The starting design is an 85-residue helical minibinder, modeled against the major tail tube protein of an Aliarcobacter phage. The target sequence may represent just one domain of that protein.

Target sequence: MQNIKGHVNNHVTLYIEGMGFLGVGTFKTPDLVWKKAKFTGAAGEYERVYGAVEQLKASATIEVTNPIIYSSFANMDNASLTFATAINKENQDVTAERNVIKGSFDIKIDERKNGEIYKISLELSPQYWFQEVGGIPQVEIDMLGNIVKVQGRDILEKTRKALELF

Starting binder sequence: SYESSIATLREQRQGARNDLANPDQFDRLSRDDRRIFKRMLRHELRQARRLYRAAPPDGEQGREIRRLYREVRRNIRRVIRLLAQ

Folding the sequences together gives this model.
């Protein structure tokens, strides 16, 4: 099982459940990094992926277009954030990438104009990450629900089903 | 739970109210951004409709879910219309 490096979406819209549309900016998706353990075999040490993932991290920089909602924004501890972008292919239909992040985050105010917040940075620690491209799920990770799905493969399915049988 | 449904619909209502409180913000969005946001709003409408269809036929919780759904639907449709301009 190989790691999957995150990528940067240079133009995203940000929507937050309960707050509405916040603005546009950039978004860096999480890296998908498998936890590994060392084991001793007959020929020596080896590393093995055991189905868990390292802590997810994501980040964004957002130009705020609706400053009215910022005062509510700072009190959100467990928000559902949706980052959406068009993947523009030359002379083809626009494909949408959607990332849904649930979890904790830190906010930095990068720029103010006339006392109003115009630019913020977000540092995200997702407990849930869902990604779809063109309506097709690519990633779904729920750290609390023990779900790890990558490109349609449910990596923890056997573990969850074994626990449910008890 | 019905309490969870009510909470979700109240959050959707507040999000749409905030969107409508500053409609001029949408004038700065590109055609592609508008289309993507409209798609997200239609996803929220489908979620709201699922909660509405699952609501109990009687009782205070059912009445609240149906009242909230009507408000959510009306307000989200208004945002979609603004995005189509």
């Amino acid at each position: 099982m190989q790691n999957i490096k995150g990528h940067v979406n240079n133009h995203v819209t940000l929507y937050i459940e309960g707050m509405g549309f916040l603005g546009v900016g950039t978004f860096k998706t999480p890296d998908l990094v498998w936890k590994k353990a060392k084991f001793t075999g007959a020929a020596g040490e080896y590393e093995r992926v055991y189905g868990a993932v390292e802590q997810l991290k994501a980040s964004a920089t957002i130009e705020v277009t609706n400053p009215i909602i910022y005062s509510s924004f700072a009190n959100m501890d467990n928000a559902s954030l949706t980052f959406a972008t068009a993947i523009n292919k030359e002379n083809q239909d626009v494909t949408a990438e959607r990332n849904v992040i649930k979890g904790s985050f830190d906010i930095k105010i990068d720029e103010r104009k006339n006392g109003e917040i115009y630019k913020i940075s977000l540092e995200l620690s997702p407990q849930y990450w869902f990604q779809e491209v063109g309506g097709i799920p690519q990633v779904e990770i729920d750290m609390l629900g023990n779900i790890v799905k990558v490109q349609g493969r449910d990596i923890l399915e056997k573990t969850r089903k074994a626990l449910e049988l008890f | 739970s019905y309490e969870s449904s009510i909470a979700t619909l109240r959050e959707q209502r507040q999000g749409a109210r905030n969107d409508l409180a500053n409609p001029d913000q949408f004038d700065r969005l590109s055609r592609d951004d508008r289309r993507i946001f409209k798609r997200m709003l239609r996803h929220e409408l489908r979620q709201a409709r699922r909660l509405y269809r699952a609501a109990p036929p009687d009782g205070e919780q059912g009445r609240e879910i149906r009242r909230l759904y009507r408000e959510v639907r009306r307000n989200i449709r208004r945002v979609i219309r603004l995005l189509a301009q």

Binder helix 3 lies across the target's strands, where I36, F37, R39 and M40 pack against a surface that includes target Y15, F21, A84, A86 and A96. Binder D33 and E44 form hydrogen bonds to target H11 and Y15, respectively. From helix 1, N18 and D19 bond to the target backbone at M19 and F21, and E11 lies near target E17. From helix 2, Q25 and R28 meet the target loop at T65.

Nothing here is measured in the laboratory: the structures are computed, and each effect is called from a prediction of the interface. Every design is made from, and compared with, the best design so far, termed the reference.

## Design 1: D19N

A first look at D19N predicts a large loss of binding. In the reference, D19 on binder helix 1 forms a hydrogen bond to the backbone of target F21. The mutant cannot be placed reliably, so its contacts are unknown. Asparagine keeps the size of aspartate but lacks its charge, which suggests that this bond depends on a carboxylate, a strong acceptor for a backbone NH. D19 is retained.

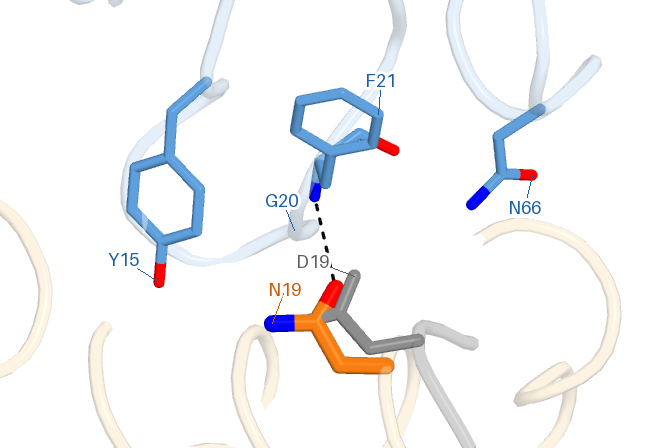
D19N is shown with the old side chain in gray, the new one in orange, and target Y15, G20, F21 and N66 in blue. These views use one predicted model apiece and draw its polar contacts as dashes; the text follows the consensus of the predictions, so the two can differ.

## Design 2: Q25A

With Q25A, the complex is predicted to be more loosely bound. Q25, on binder helix 2, bonds to target T65 and rests against T65 and N66. The model is unsure where the mutant sits, but a methyl group cannot form that hydrogen bond and offers less surface to the loop, a likely source of the loss. The mutation is dropped.

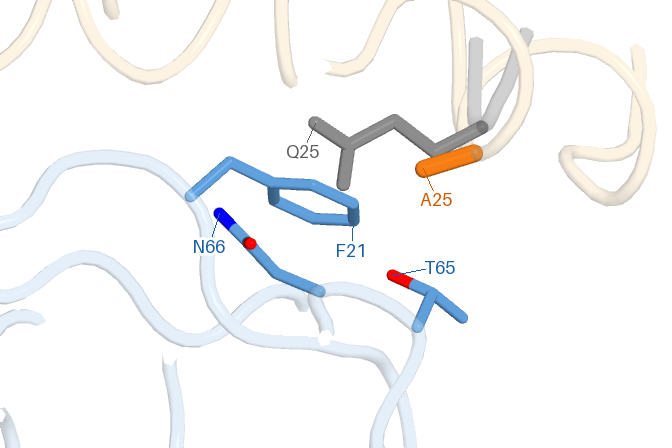
Binder Q25A is shown with target F21, T65 and N66.

## Design 3: F37I

When F37I is modeled, the stability of the complex is essentially unaffected. F37, on binder helix 3, contacts the rings of target Y15 and F21. Isoleucine keeps F21 but loses Y15, while binder Q25 picks up contact with F21. An aliphatic side chain therefore seems an adequate substitute for the ring. With no clear gain, the reference keeps F37.

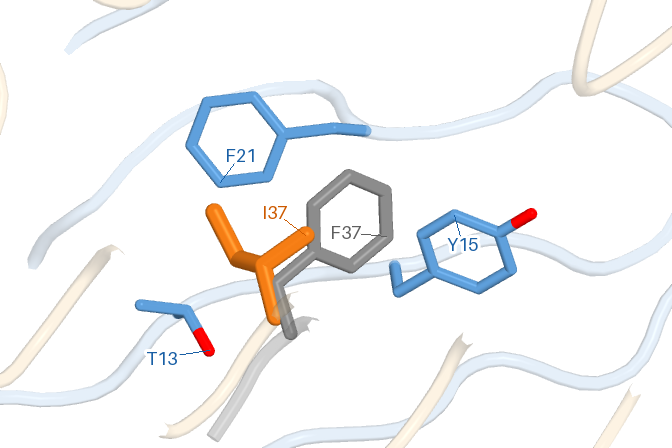
Position 37 is shown for F37I, alongside target T13, Y15 and F21.

## Design 4: Q14N

Q14N appears neutral for predicted binding. On binder helix 1, the glutamine only grazes target G18, and the shorter asparagine does the same. Neither amide engages the target closely, which probably explains why removing a methylene group matters so little. The reference is unchanged.

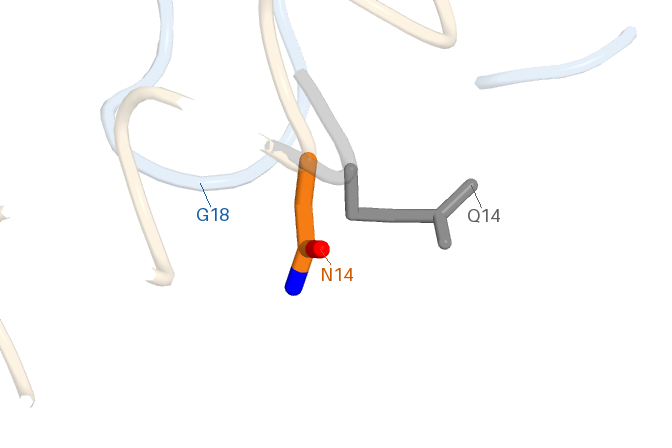
Binder Q14N is drawn next to target G18.

## Design 5: N22G

With N22G, the modeled complex seems far more loosely bound. N22 lies in the loop between binder helices 1 and 2 and makes only glancing contact with target T65, N66, P67 and I68. The mutant has no dependable placement, and such light contacts do not explain the size of the loss. One possibility is that glycine loosens the turn that positions binder N18, D19 and Q25. N22 stays.

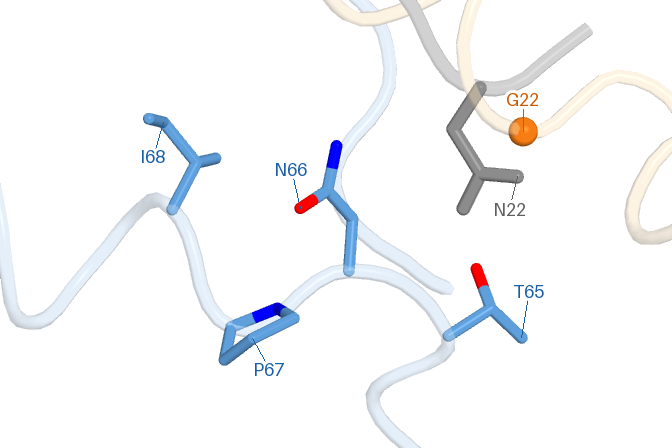
The N22G site is shown beside target T65, N66, P67 and I68.

## Design 6: Q25L

When Q25L is modeled, the complex is strongly destabilized. Leucine has roughly the bulk of glutamine but no polar group to bond with target T65, and no convincing arrangement of the complex emerges. Since it fares worse than alanine, a branched, nonpolar side chain may also fit poorly against the polar T65 and N66. The mutation is not kept.

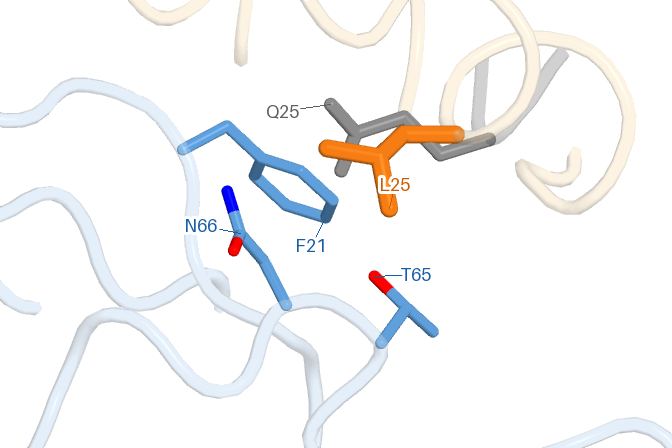
Q25L on the binder is drawn with target F21, T65 and N66.

## Design 7: Q25H

Q25H is predicted to hurt binding severely. Histidine can form hydrogen bonds, but its rigid ring presents donors and acceptors differently from the flexible glutamine that reaches target T65. The mutant's position on the target is uncertain, so a geometric mismatch is only an inference. Polarity alone seems insufficient here, and the reference keeps Q25.

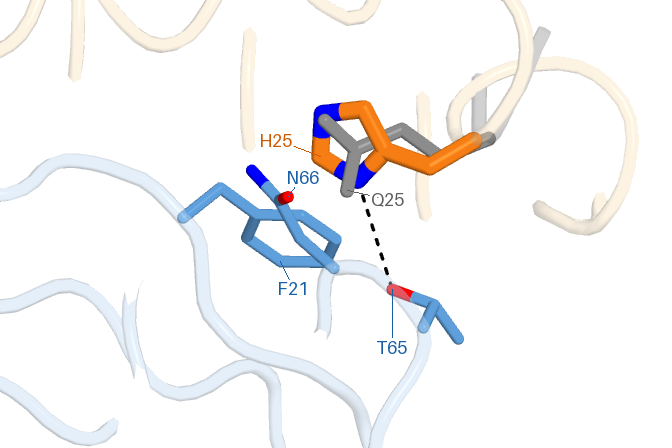
A close-up of Q25H includes target F21, T65 and N66.

## Design 8: F37N

With F37N, the complex is expected to be much more loosely bound. The mutation puts a small polar amide where the binder's phenyl ring meets target Y15 and F21, and the model finds no reliable binding mode. Because isoleucine is tolerated, this position probably needs hydrophobic bulk more than aromaticity. F37 remains.

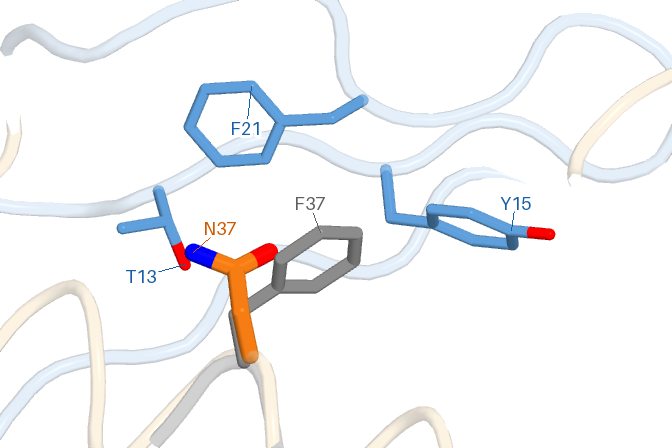
F37N is overlaid on the reference pose, with target T13, Y15 and F21.

## Design 9: N18S

When N18S is modeled, the complex loses much of its stability. N18, on binder helix 1, bonds to the backbone of target M19 and lies against I69. The mutant's contacts cannot be assigned with confidence. Serine is polar but shorter, and may be unable to reach either partner from the helix. The mutation is discarded.

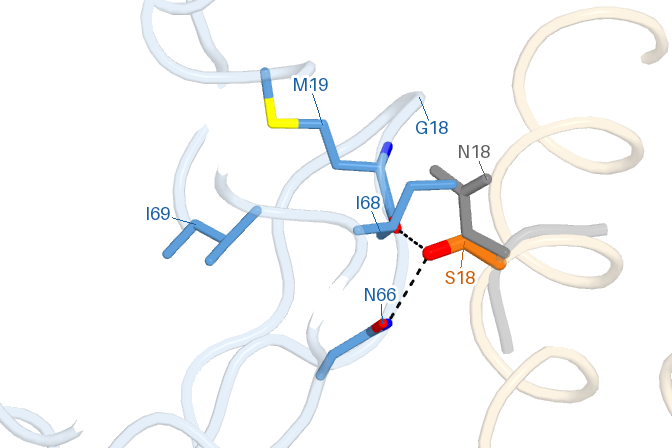
Binder N18S is shown among target G18, M19, N66, I68 and I69.

## Design 10: F26L

F26L seems to weaken predicted binding greatly. F26, on binder helix 2, has only marginal contact with target F21, and the leucine variant settles into no trustworthy pose. The direct contact does not account for the result. The ring may instead support the binder's own packing, holding helix 2 and its neighbors in place. F26 is retained.

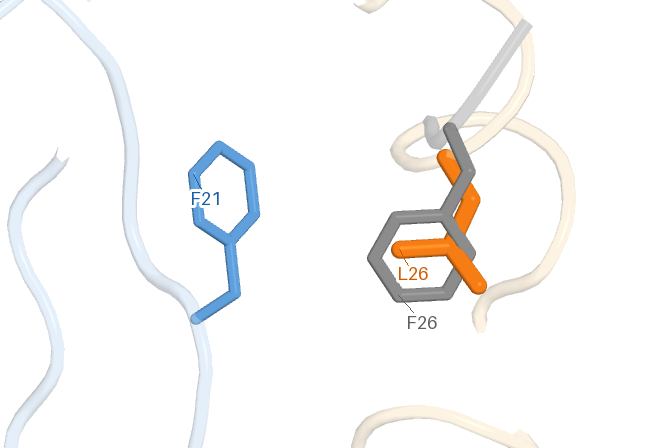
The F26L side chains are drawn near target F21.

## Design 11: I36L

With I36L, the complex is predicted to be far more tightly bound. I36, on binder helix 3, covers target A84, T85 and A86. Leucine keeps these contacts and extends to V94, while binder M40 loses contact with target T82. Leucine branches farther from the backbone, which may fit this shallow, mostly nonpolar patch better, and it is also generally more favorable in a helix. This design becomes the reference.

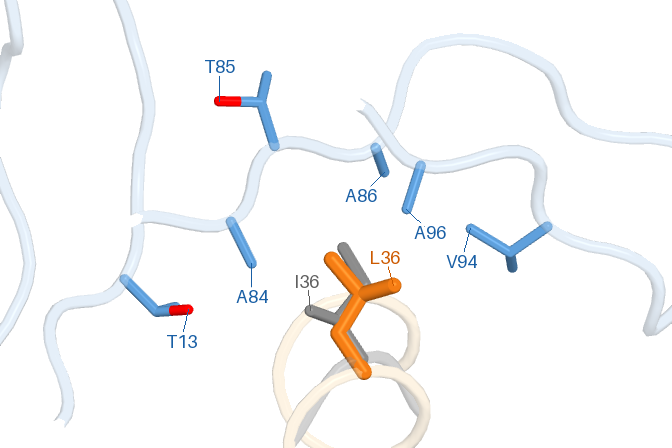
Binder I36L is shown with target T13, A84, T85, A86, V94 and A96.

## Design 12: M40I

When M40I is modeled, the complex is destabilized. In the new reference, M40 on binder helix 3 rests on target Y15. Isoleucine keeps that contact and adds T82 and A84, and binder L36 gains T13. However, binder E44 loses its hydrogen bond to Y15 and comes near the like charge of target E17, while binder R35 loses contact with V94. The stiffer, branched side chain may shift the helix at a cost that outweighs the added packing. M40 stays.

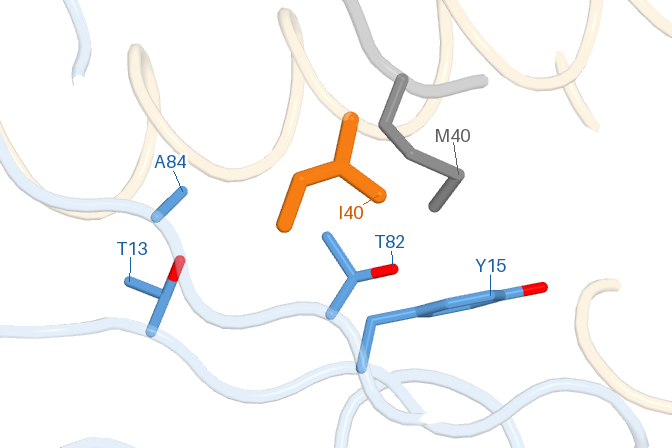
M40I on the binder is drawn with target T13, Y15, T82 and A84.

## Design 13: D32F

D32F is predicted to impair binding sharply. D32, on binder helix 3, sits against target A86, whereas phenylalanine leaves A86 and only brushes H11. Binder L36 gains contact with target T13, and H43 with R98, but binder R35 loses V94 and the backbone hydrogen bond between binder N18 and target N66 disappears. The bulky ring seems to find no pocket and to disturb the seating of the binder. It is not carried forward.

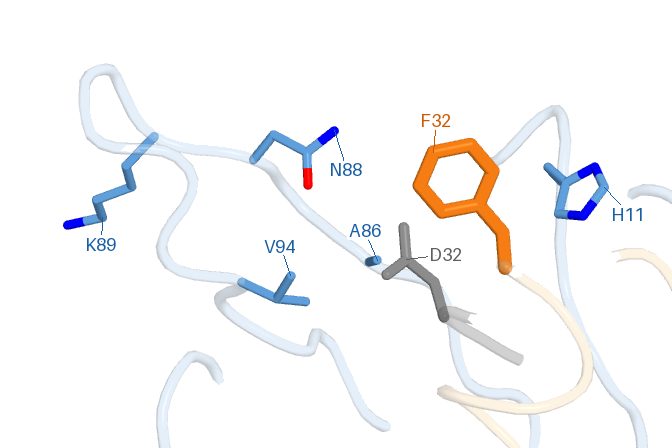
The D32F site is shown with target H11, A86, N88, K89 and V94.

## Design 14: N18H

With N18H, the computed complex is much more loosely bound. In the current reference, N18 packs against target M19, bonds to its backbone, and has a backbone hydrogen bond with N66. The histidine variant cannot be positioned with any certainty. Since both a smaller and a larger polar residue fare badly, the site appears to require the reach and shape of asparagine, which is retained.

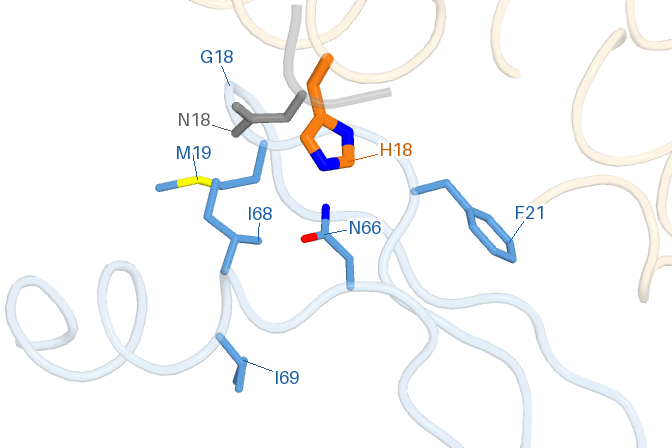
Binder N18H is drawn among target G18, M19, F21, N66, I68 and I69.

## Design 15: D33S

When D33S is modeled, the complex is greatly destabilized. D33, on binder helix 3, forms a hydrogen bond to target H11 and contacts both H11 and T13. The mutant's placement is unresolved. A short, neutral hydroxyl side chain is probably a poor replacement for a carboxylate as partner to the histidine. The reference keeps D33.

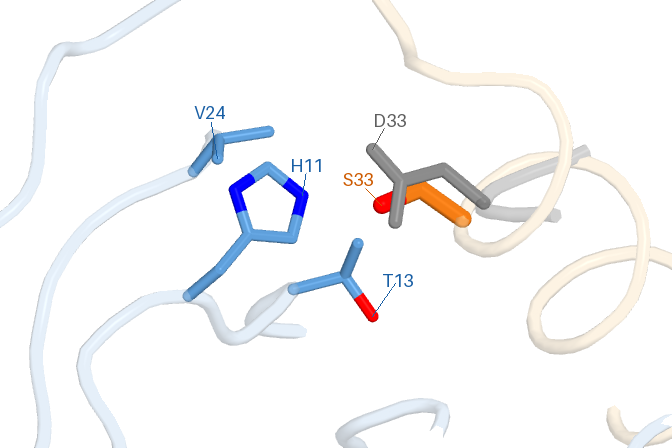
D33S is superimposed on the reference pose, with target H11, T13 and V24.

## Design 16: D33K

D33K seems to do major harm to predicted binding. Lysine replaces the acceptor facing target H11 with a long, positively charged donor, and the model gives no credible pose. Together with the serine result, this suggests that a compact acidic group suits the site, although charge and size are not tested separately. The mutation is dropped.

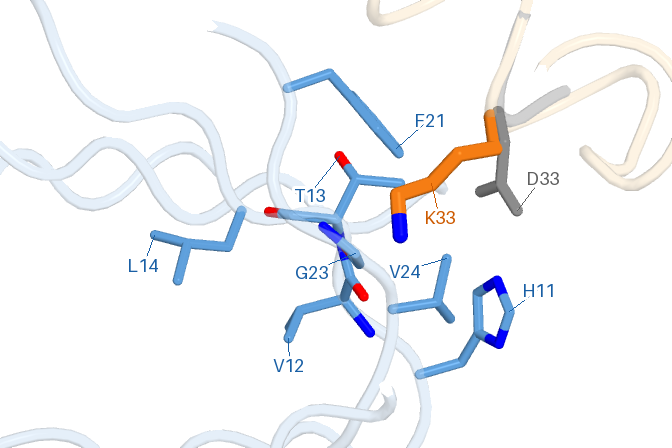
D33K is placed on the reference pose, with target H11, V12, T13, L14, F21, G23 and V24.

## Design 17: E11K

With E11K, the complex is predicted to be more tightly bound. E11, on binder helix 1, contacts target G18 and sits close to the like-charged E17. Lysine keeps G18 and also packs against E17. No salt bridge is identified, so the gain plausibly comes from removing the repulsion and placing a complementary charge nearby. This design, carrying I36L and E11K, becomes the reference.

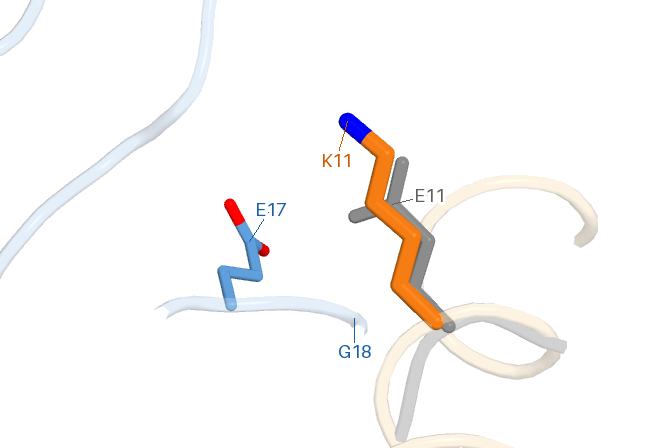
Binder E11K is shown beside target E17 and G18.

## Design 18: Q25E

When Q25E is modeled, the complex is substantially destabilized. Glutamate keeps the hydrogen bond and packing with target T65, but exchanges contact with N66 for F21. The backbone bond between binder N18 and target N66 is also lost. Bonding to T65 is thus apparently not enough, and a charge may be costly in a site that suits a neutral amide. Q25 is retained.

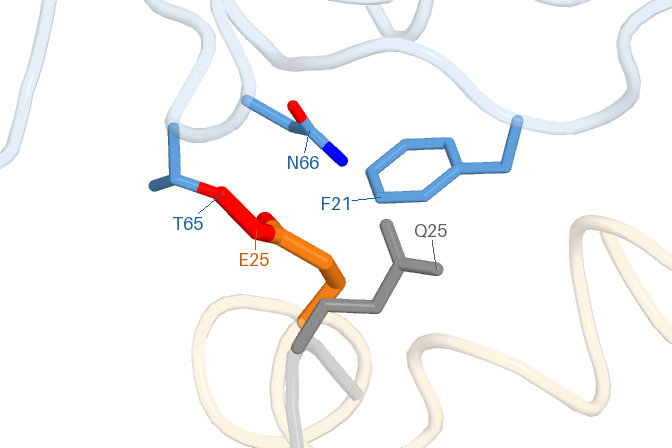
Q25E on the binder is shown with target F21, T65 and N66.

## Final design and target preferences

The best design overall is design 17, which carries I36L and E11K. It is predicted to bind far better than the starting design, and its interface is modeled with confidence.

Final binder sequence: SYESSIATLRKQRQGARNDLANPDQFDRLSRDDRRLFKRMLRHELRQARRLYRAAPPDGEQGREIRRLYREVRRNIRRVIRLLAQ

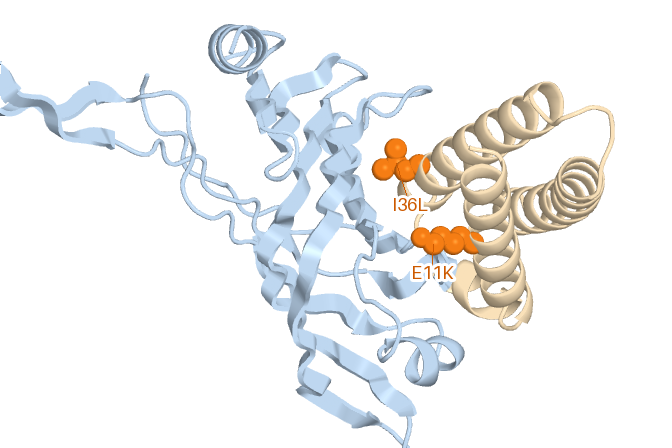
The final complex is shown with the target in pale blue, the binder in pale orange, and the side chains that differ from the start as orange spheres.

The predictions favor a hydrophobic center on binder helix 3. Leucine is preferred to isoleucine at position 36, where it covers target A86, V94 and A96 in the final model. Position 37 takes phenylalanine or isoleucine against target F21, and flexible methionine is favored at position 40, against Y15.

Around this center, the predictions favor closely fitted polar groups: binder N18 and D19 against the target backbone at M19 and F21, Q25 against T65 and N66, and D33 against H11. Lysine is preferred to glutamate at position 11, near target E17. Binder N22 and F26 are worth keeping despite their light contacts in the starting design, whereas position 14 accepts either amide.

The changes to avoid, according to the models, are a small polar residue at position 37, isoleucine at 40, a bulky ring at 32, and an acidic side chain near target E17. At the hydrogen-bonding positions 18, 19, 25 and 33, every substitution tried lowers predicted binding, including the near-identical shapes of D19N and Q25E.